The target is a serine hydrolase FSH domain-containing protein from the Patescibacteria group.

Target sequence: MPNPTEPVIEAWVSHLTKVVGEIDENTFFIGHSIGCQTILRYLENLPEKEKVGGAVFVAGWFSLTNLSGEEEKRIAQPWLDTPINFARIKPHLNKGIAIFSDNDPLVPLDDQHTFQEKLGSDIVIQNQKGHFSGDDGITELPIALESVLKLAK

Starting binder: MDDLEGERRIYVAAAWNRKEGEEIKKIMVRLARKLLERLKGPPKILRAILLASNLNGGDDDDDRSLLLVYLRVYGDDDDDDEIEEEEEEEEERR

Co-folded model of the target and the binder:
């Protein structure tokens, strides 16, 4: 039996596929946290020869720490337990920038190495941005803006 | 006709839960507006996609609820600022 029957992941990836439609090298993505997971799995399933222009991964992860609530653990578990085939992703993604915060309580900085080594992404580490979300007082993402503009040149 | 002259599409996906999704939506709308200000040339289609799990405190018969935020700019120089928000497949009441 095929192993990747995770209904939550399939639902998120299918929805992204429906909304995105046709792609080309002028198509770019910005993900935040679990959205990065969705983008990566979407790219993993692309038909051969399809390419996107690039992606910016804000607070992306492949492991998580300090999940304290049962609901957060339940939400994260399928994404943590379902493998990602990076070799199938890399040909579809010409350029990537992965952005981390040095004090993110959830995302270990060690995951930067996966983005760099498995996906060839450039790494940006910002200081004191928490998880890049409203609970950390973040209302804008200027580094993501500059990153996507850099990729889209 | 050139690839460099083609329409750029920027897709944004994020969120753990609905509350975080609303905050990320505000951030992504701001980002999209700033992208429009920085992009030169004909208007581009920008799409922000907000993916969120529905967290209803134990009433989770729709864990796959997705909140789509779609930012669309038409290629009409006469229109200044048309950012639209759409929700797809909303069958629940709160």

All structures and binding outcomes here are computed predictions, with no experimental measurements behind them.

## Variant 1

In a word, predicted binding with A15G+L35I is unchanged. In the binder's first helix, Leu35 rests against target Leu145, Val148 and Leu149; isoleucine keeps all but Leu149. Position 15, in the first strand, only grazes the target as either residue. Although the pose shifts, the helix retains hydrophobic packing, which may explain the tolerance. The starting design is kept.

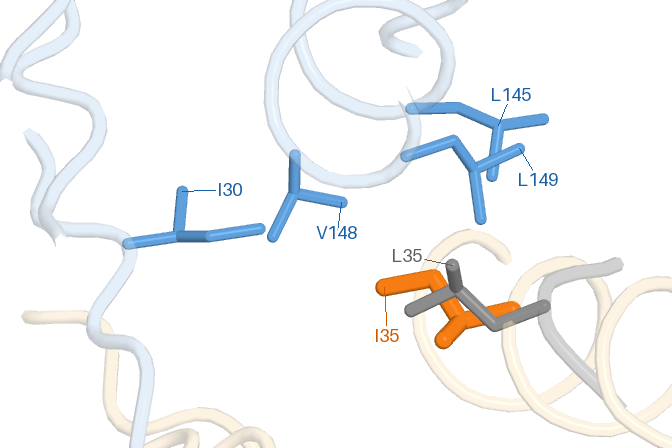
L35I near target Leu145, Val148 and Leu149, with the old side chain gray, the new one orange and target residues blue. Each close-up shows one of several predicted models, with close polar atoms joined by dashes; only those that persist from model to model count as bonds in the text.

## Variant 2

With Y11I+A14L, predicted affinity stays about level. Tyr11, in the binder's first strand, packs against target Val20, Thr27 and Phe29. Isoleucine preserves this packing but loses the hydrogen bonds to the backbones of Val20 and Ile30. Position 14 remains marginal. Hydrophobic contact may therefore be enough at position 11. Neither mutation is retained.

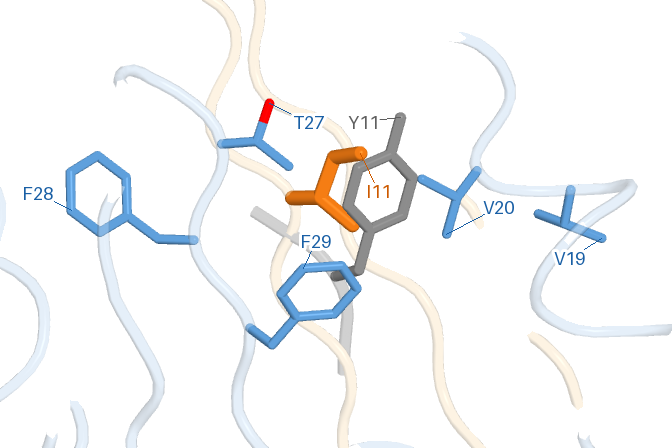
Y11I beside target Val20, Thr27 and Phe29.

## Variant 3

Relative to the starting design, R8F+L68R+R93G is a stronger predicted binder. In the third strand, Arg68 gains a hydrogen bond to target His15 while giving up leucine's contact with Val19. In the N-terminal loop, Phe8 loses arginine's packing on target Phe28 and Ala152 and its bond to the Ala152 backbone. Position 93 has no stable contact either way. These changes do not clearly explain the gain. This becomes the best design so far.

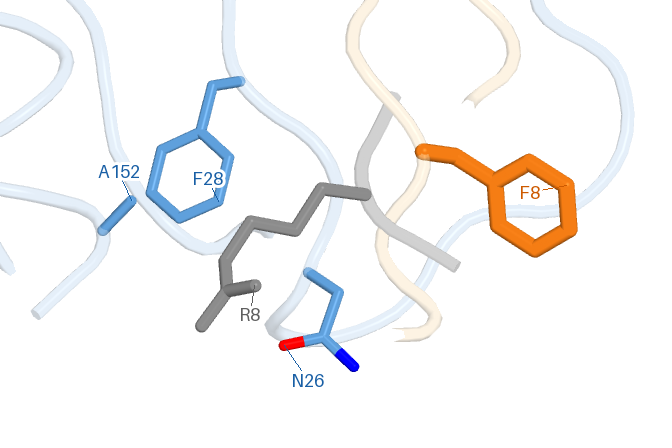
R8F near target Asn26, Phe28 and Ala152.

## Variant 4

The modelled binding of A13V+L35I is, in a word, better. Where Ala13 only brushes the target, Val13 forms backbone hydrogen bonds with target Ile30 and His32 and packs against Ile39. Valine favors extended strands and plausibly steadies this pairing. Ile35 again gives up target Leu149, and neither mutation is tested alone. Both are carried forward.

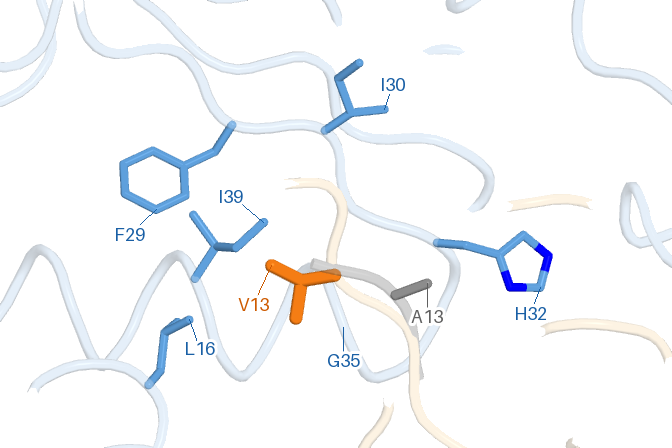
A13V among target Ile30, His32, Gly35 and Ile39.

## Variant 5

With L4A+R9Y+L66A, affinity is expected to fall. Arg9, in the binder's first strand, forms a salt bridge with target Asp24 and pairs with the backbones of Asn26 and Phe28; tyrosine merely grazes Phe28. The loop alanines also forfeit Leu4's packing on target Leu149 and Ala152 and Leu66's on Ala11 and Trp12. Any of these losses could contribute, and the variant is dropped.

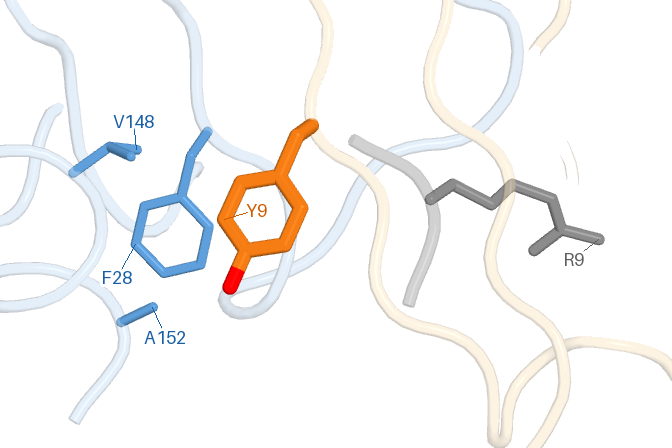
R9Y near target Phe28, Val148 and Ala152, with the old binder laid onto the new pose.

## Variant 6

Against the best design so far, R9A+L51A is a weaker predicted binder. Ala9 preserves the backbone pairing but cannot form the salt bridge to target Asp24. In the second strand, Ala51 still touches target Trp12, as leucine does. The missing positive charge is a likely cause, although the smaller side chain at position 51 may also matter. Both mutations are discarded.

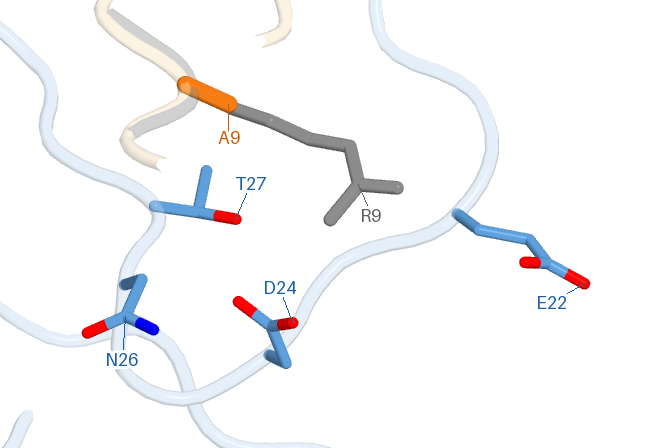
R9A near target Glu22, Asp24, Asn26 and Thr27.

## Variant 7

Summed up in a word, the prediction for Y11H+K19R is neutral. His11 keeps the strand pairing and the packing on target Val20 and Phe29, but loses Thr27 and the bond to Val20's backbone. In a binder loop, Arg19 forms a salt bridge with target Glu71, where lysine has no lasting contact. The effects may cancel, or both may be small. Neither is adopted here.

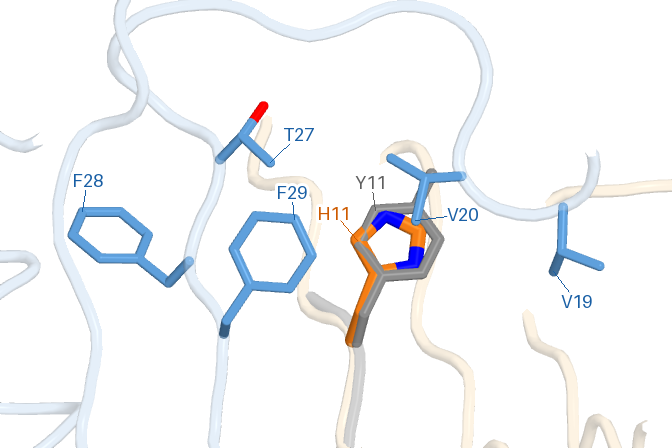
Y11H beside target Val20, Thr27 and Phe29.

## Variant 8

With K34I+R47N+L51F+E92R, computed affinity decreases. On the first helix, Ile34 keeps target Leu145 but loses lysine's salt bridge to Glu140. In the second strand, the shorter Asn47 loses arginine's hydrogen bond to the backbone of target Val19, while Phe51 adds His15 to its Trp12 contact. Position 92 stays uninvolved. The polar losses may outweigh the added packing, and the variant is set aside.

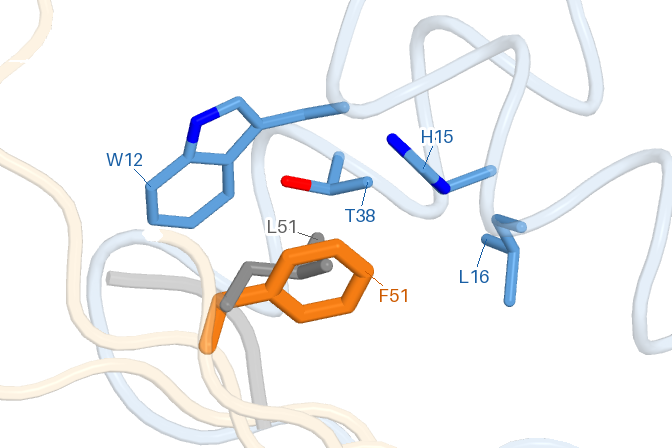
L51F near target Trp12, His15, Leu16 and Thr38.

## Variant 9

Compared with the best design so far, V12I+K19R+L55W+R64W is predicted to bind more strongly. Arg19 forms salt bridges with target Glu72 and Asp135, and neighboring binder Glu20 gains a hydrogen bond to Ser133. In other loops, Trp64 newly packs against target Val8, while Trp55 loses leucine's contact with Glu71. Ile12, like valine, rests on target Ile30. Charge pairing and added hydrophobic contact could both help. All four mutations are carried forward.

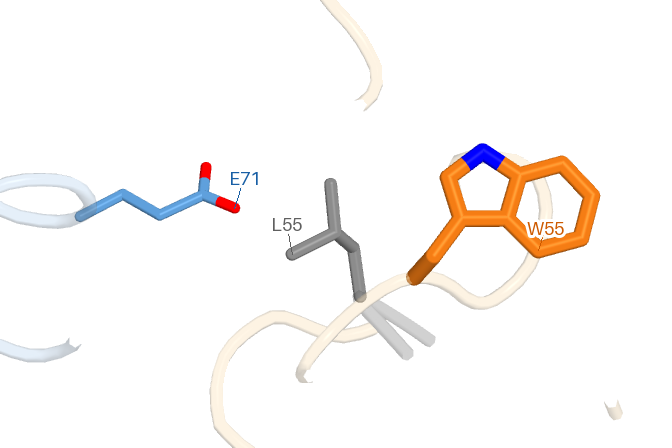
L55W near target Glu71.

## Variant 10

In brief, predicted binding with I27L+V29T is comparable. On the first helix, Leu27 keeps target Thr139 and Leu141, exchanging Ser133 and Ile138 for Glu140. Position 29 makes no persistent contact as either residue. This surface appears to accept either leucine or isoleucine, and the best design so far stands.

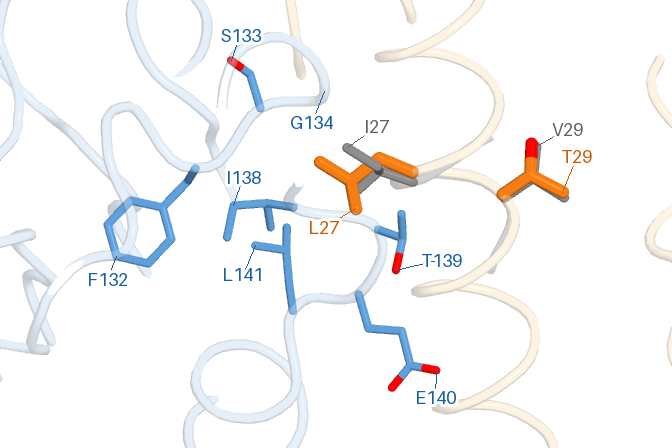
I27L+V29T near target Ser133, Ile138, Thr139, Glu140 and Leu141.

## Variant 11

With E20M+I35A+D62H, affinity is expected to drop sharply. Ala35 is too short to maintain isoleucine's packing on target Leu145 and Val148. Met20 removes a negative charge near target Asp135 but loses the hydrogen bond to Ser133, and binder Arg19's salt bridges disappear. Loop position 62 has no stable contact either way. Weakening both the helix and the loop probably explains the fall. The variant is dropped.

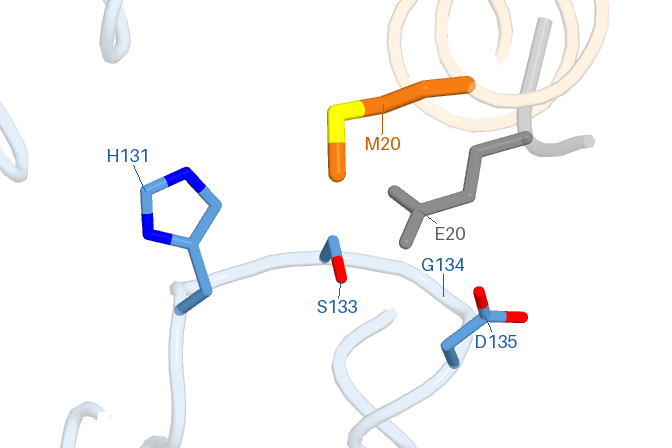
E20M near target Ser133, Gly134 and Asp135.

## Variant 12

Relative to the best design so far, R9E+D61S+D62Q is a weaker modelled binder. Glu9 maintains strand pairing but loses arginine's salt bridges to target Glu22 and Asp24, putting an acid beside an acidic loop. Positions 61 and 62 make little or no contact before or after. Charge reversal is a plausible cause, though binder Arg19 and Glu20 also lose their polar contacts. Nothing is retained.

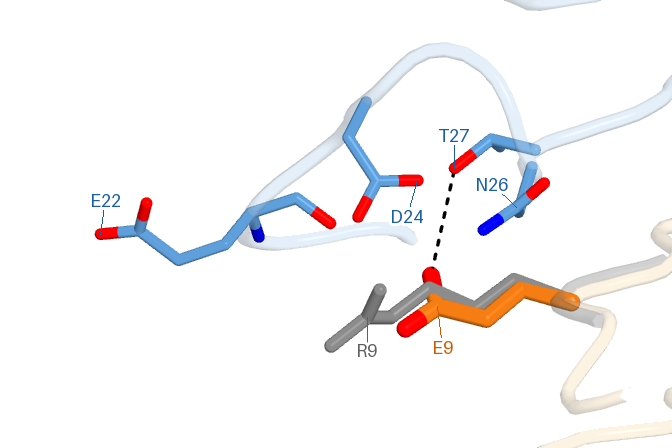
R9E near target Glu22, Asp24, Asn26 and Thr27.

## Variant 13

In a word, predicted binding with I24E+M28H is worse. Both helix positions gain hydrogen bonds, Glu24 to the backbone of target Gly134 and His28 to target His32. However, binder Arg19 loses its salt bridges and Glu20 its bond to Ser133. The new bonds may not repay those losses or the cost of burying polar groups. The variant is not kept.

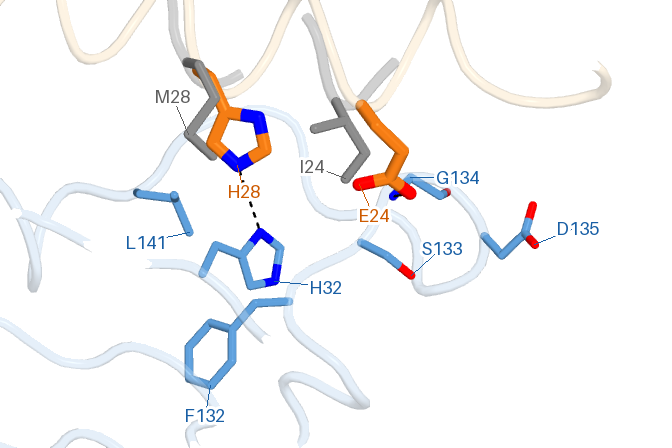
I24E+M28H near target His32, Ser133, Gly134 and Asp135.

## Variant 14

With Y11M+R38E+A52E, computed affinity falls steeply. Glu38, on the first helix, replaces arginine's salt bridge to target Glu146 with a like charge. Met11 loses target Thr27 and the bond to Val20, and Glu52 loses alanine's faint contact with Trp12. Binder Arg9's bridge to Asp24 and Arg19's bridges also vanish. Since His11 shows similar losses in a neutral variant, the added acids are the likelier cause. All are discarded.

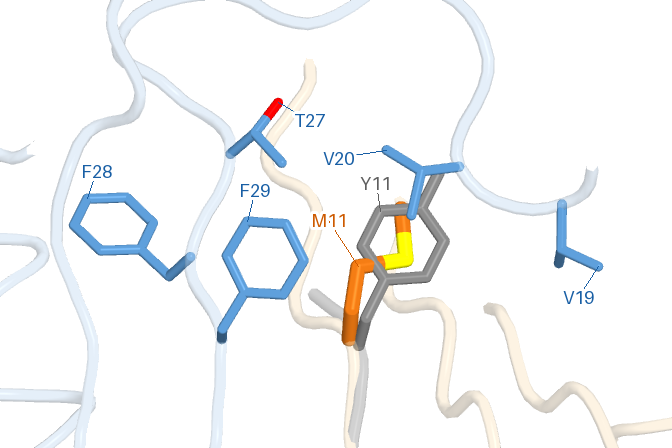
Y11M beside target Val20, Thr27 and Phe29.

## Variant 15

Against the best design so far, R9G+Y11H+D62Q is predicted to bind more weakly. Gly9 retains backbone pairing but loses the salt bridges to target Glu22 and Asp24 and the packing on Thr27. His11 again gives up Thr27 and the Val20 bond, and position 62 remains uninvolved. Given the earlier neutral result involving Y11H, losing Arg9 is the more plausible explanation. The variant is set aside.

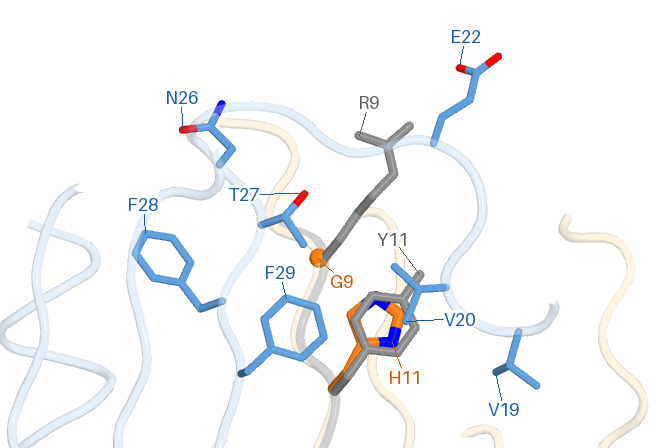
R9G+Y11H near target Val20, Glu22, Thr27 and Phe29.

## Variant 16

Summed up, the predicted binding of R9I+A15E+L67F is poorer. Isoleucine suits a strand and keeps position 9's backbone bonds, but loses target Glu22, Asp24 and Thr27. Glu15 touches target Trp12 as alanine does, and position 67, in the third strand, makes no lasting contact. Strand pairing alone seems insufficient to replace arginine. The mutations are not kept.

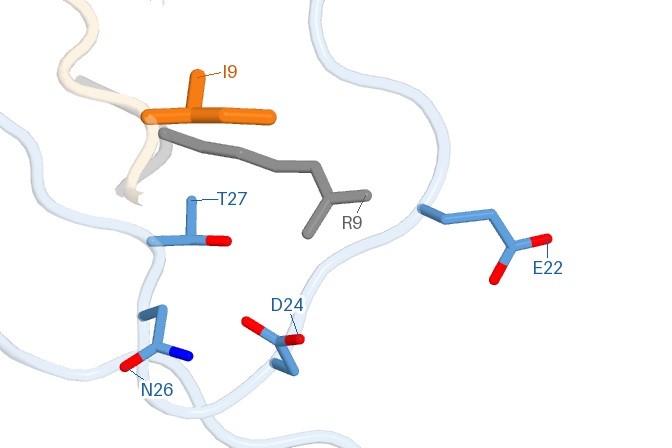
R9I near target Glu22, Asp24, Asn26 and Thr27.

## Variant 17

With Y11L+V13Q, affinity is expected to decrease greatly. Leu11 retains only target Phe29 and the backbone bond to Ile30. Gln13 loses the pairing with target Ile30 and His32 and the packing on Leu16 and Ile39, lying against Gly35 and Thr38 instead. The pose shifts, suggesting that a longer, polar side chain in this hydrophobic site helps unseat the strand. The variant is dropped.

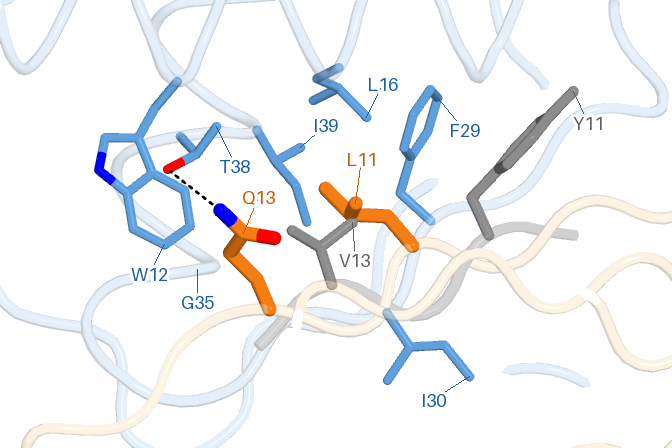
Y11L+V13Q among target Leu16, Phe29, Ile30, Thr38 and Ile39.

## Final design

Variant 9 is the best overall, carrying R8F+V12I+A13V+K19R+L35I+L55W+R64W+L68R+R93G. Its predicted binding is far better than that of the starting design, and its interface is modelled with confidence.

Final binder: MDDLEGEFRIYIVAAWNRREGEEIKKIMVRLARKILERLKGPPKILRAILLASNWNGGDDDDDWSLLRVYLRVYGDDDDDDEIEEEEEEEEEGR

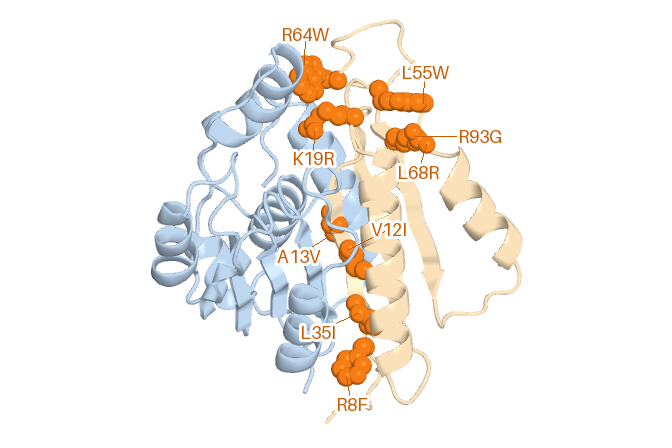
The final complex, with the target pale blue, the binder pale orange and side chains that differ from the start as orange spheres.

The predictions favor a binder strand paired with target residues 26 to 32. It carries arginine at position 9 for target Glu22 and Asp24, tyrosine or a similarly packing residue at 11 for Val20 and Phe29, and branched hydrophobic residues at 12 and 13 for Ile30, Leu16 and Ile39. Alongside, hydrophobic helix positions 27, 31 and 35 cover target Leu141, Leu145 and Val148.

Around this core, the favored design places Arg19 against target Glu72 and Asp135, Glu20 at Ser133, Arg38 against Glu146 and Arg47 at the Val19 backbone. Binder Leu4, Leu51 and Trp64 add packing on target Leu149, Trp12 and Val8, respectively.

Because mutations are always tested together, individual effects remain inferences. With that limit, the predictions argue against replacing Arg9, shrinking position 35, putting polar residues at 13, 24 and 28, or facing the target's acidic residues with a glutamate at 9 or 38.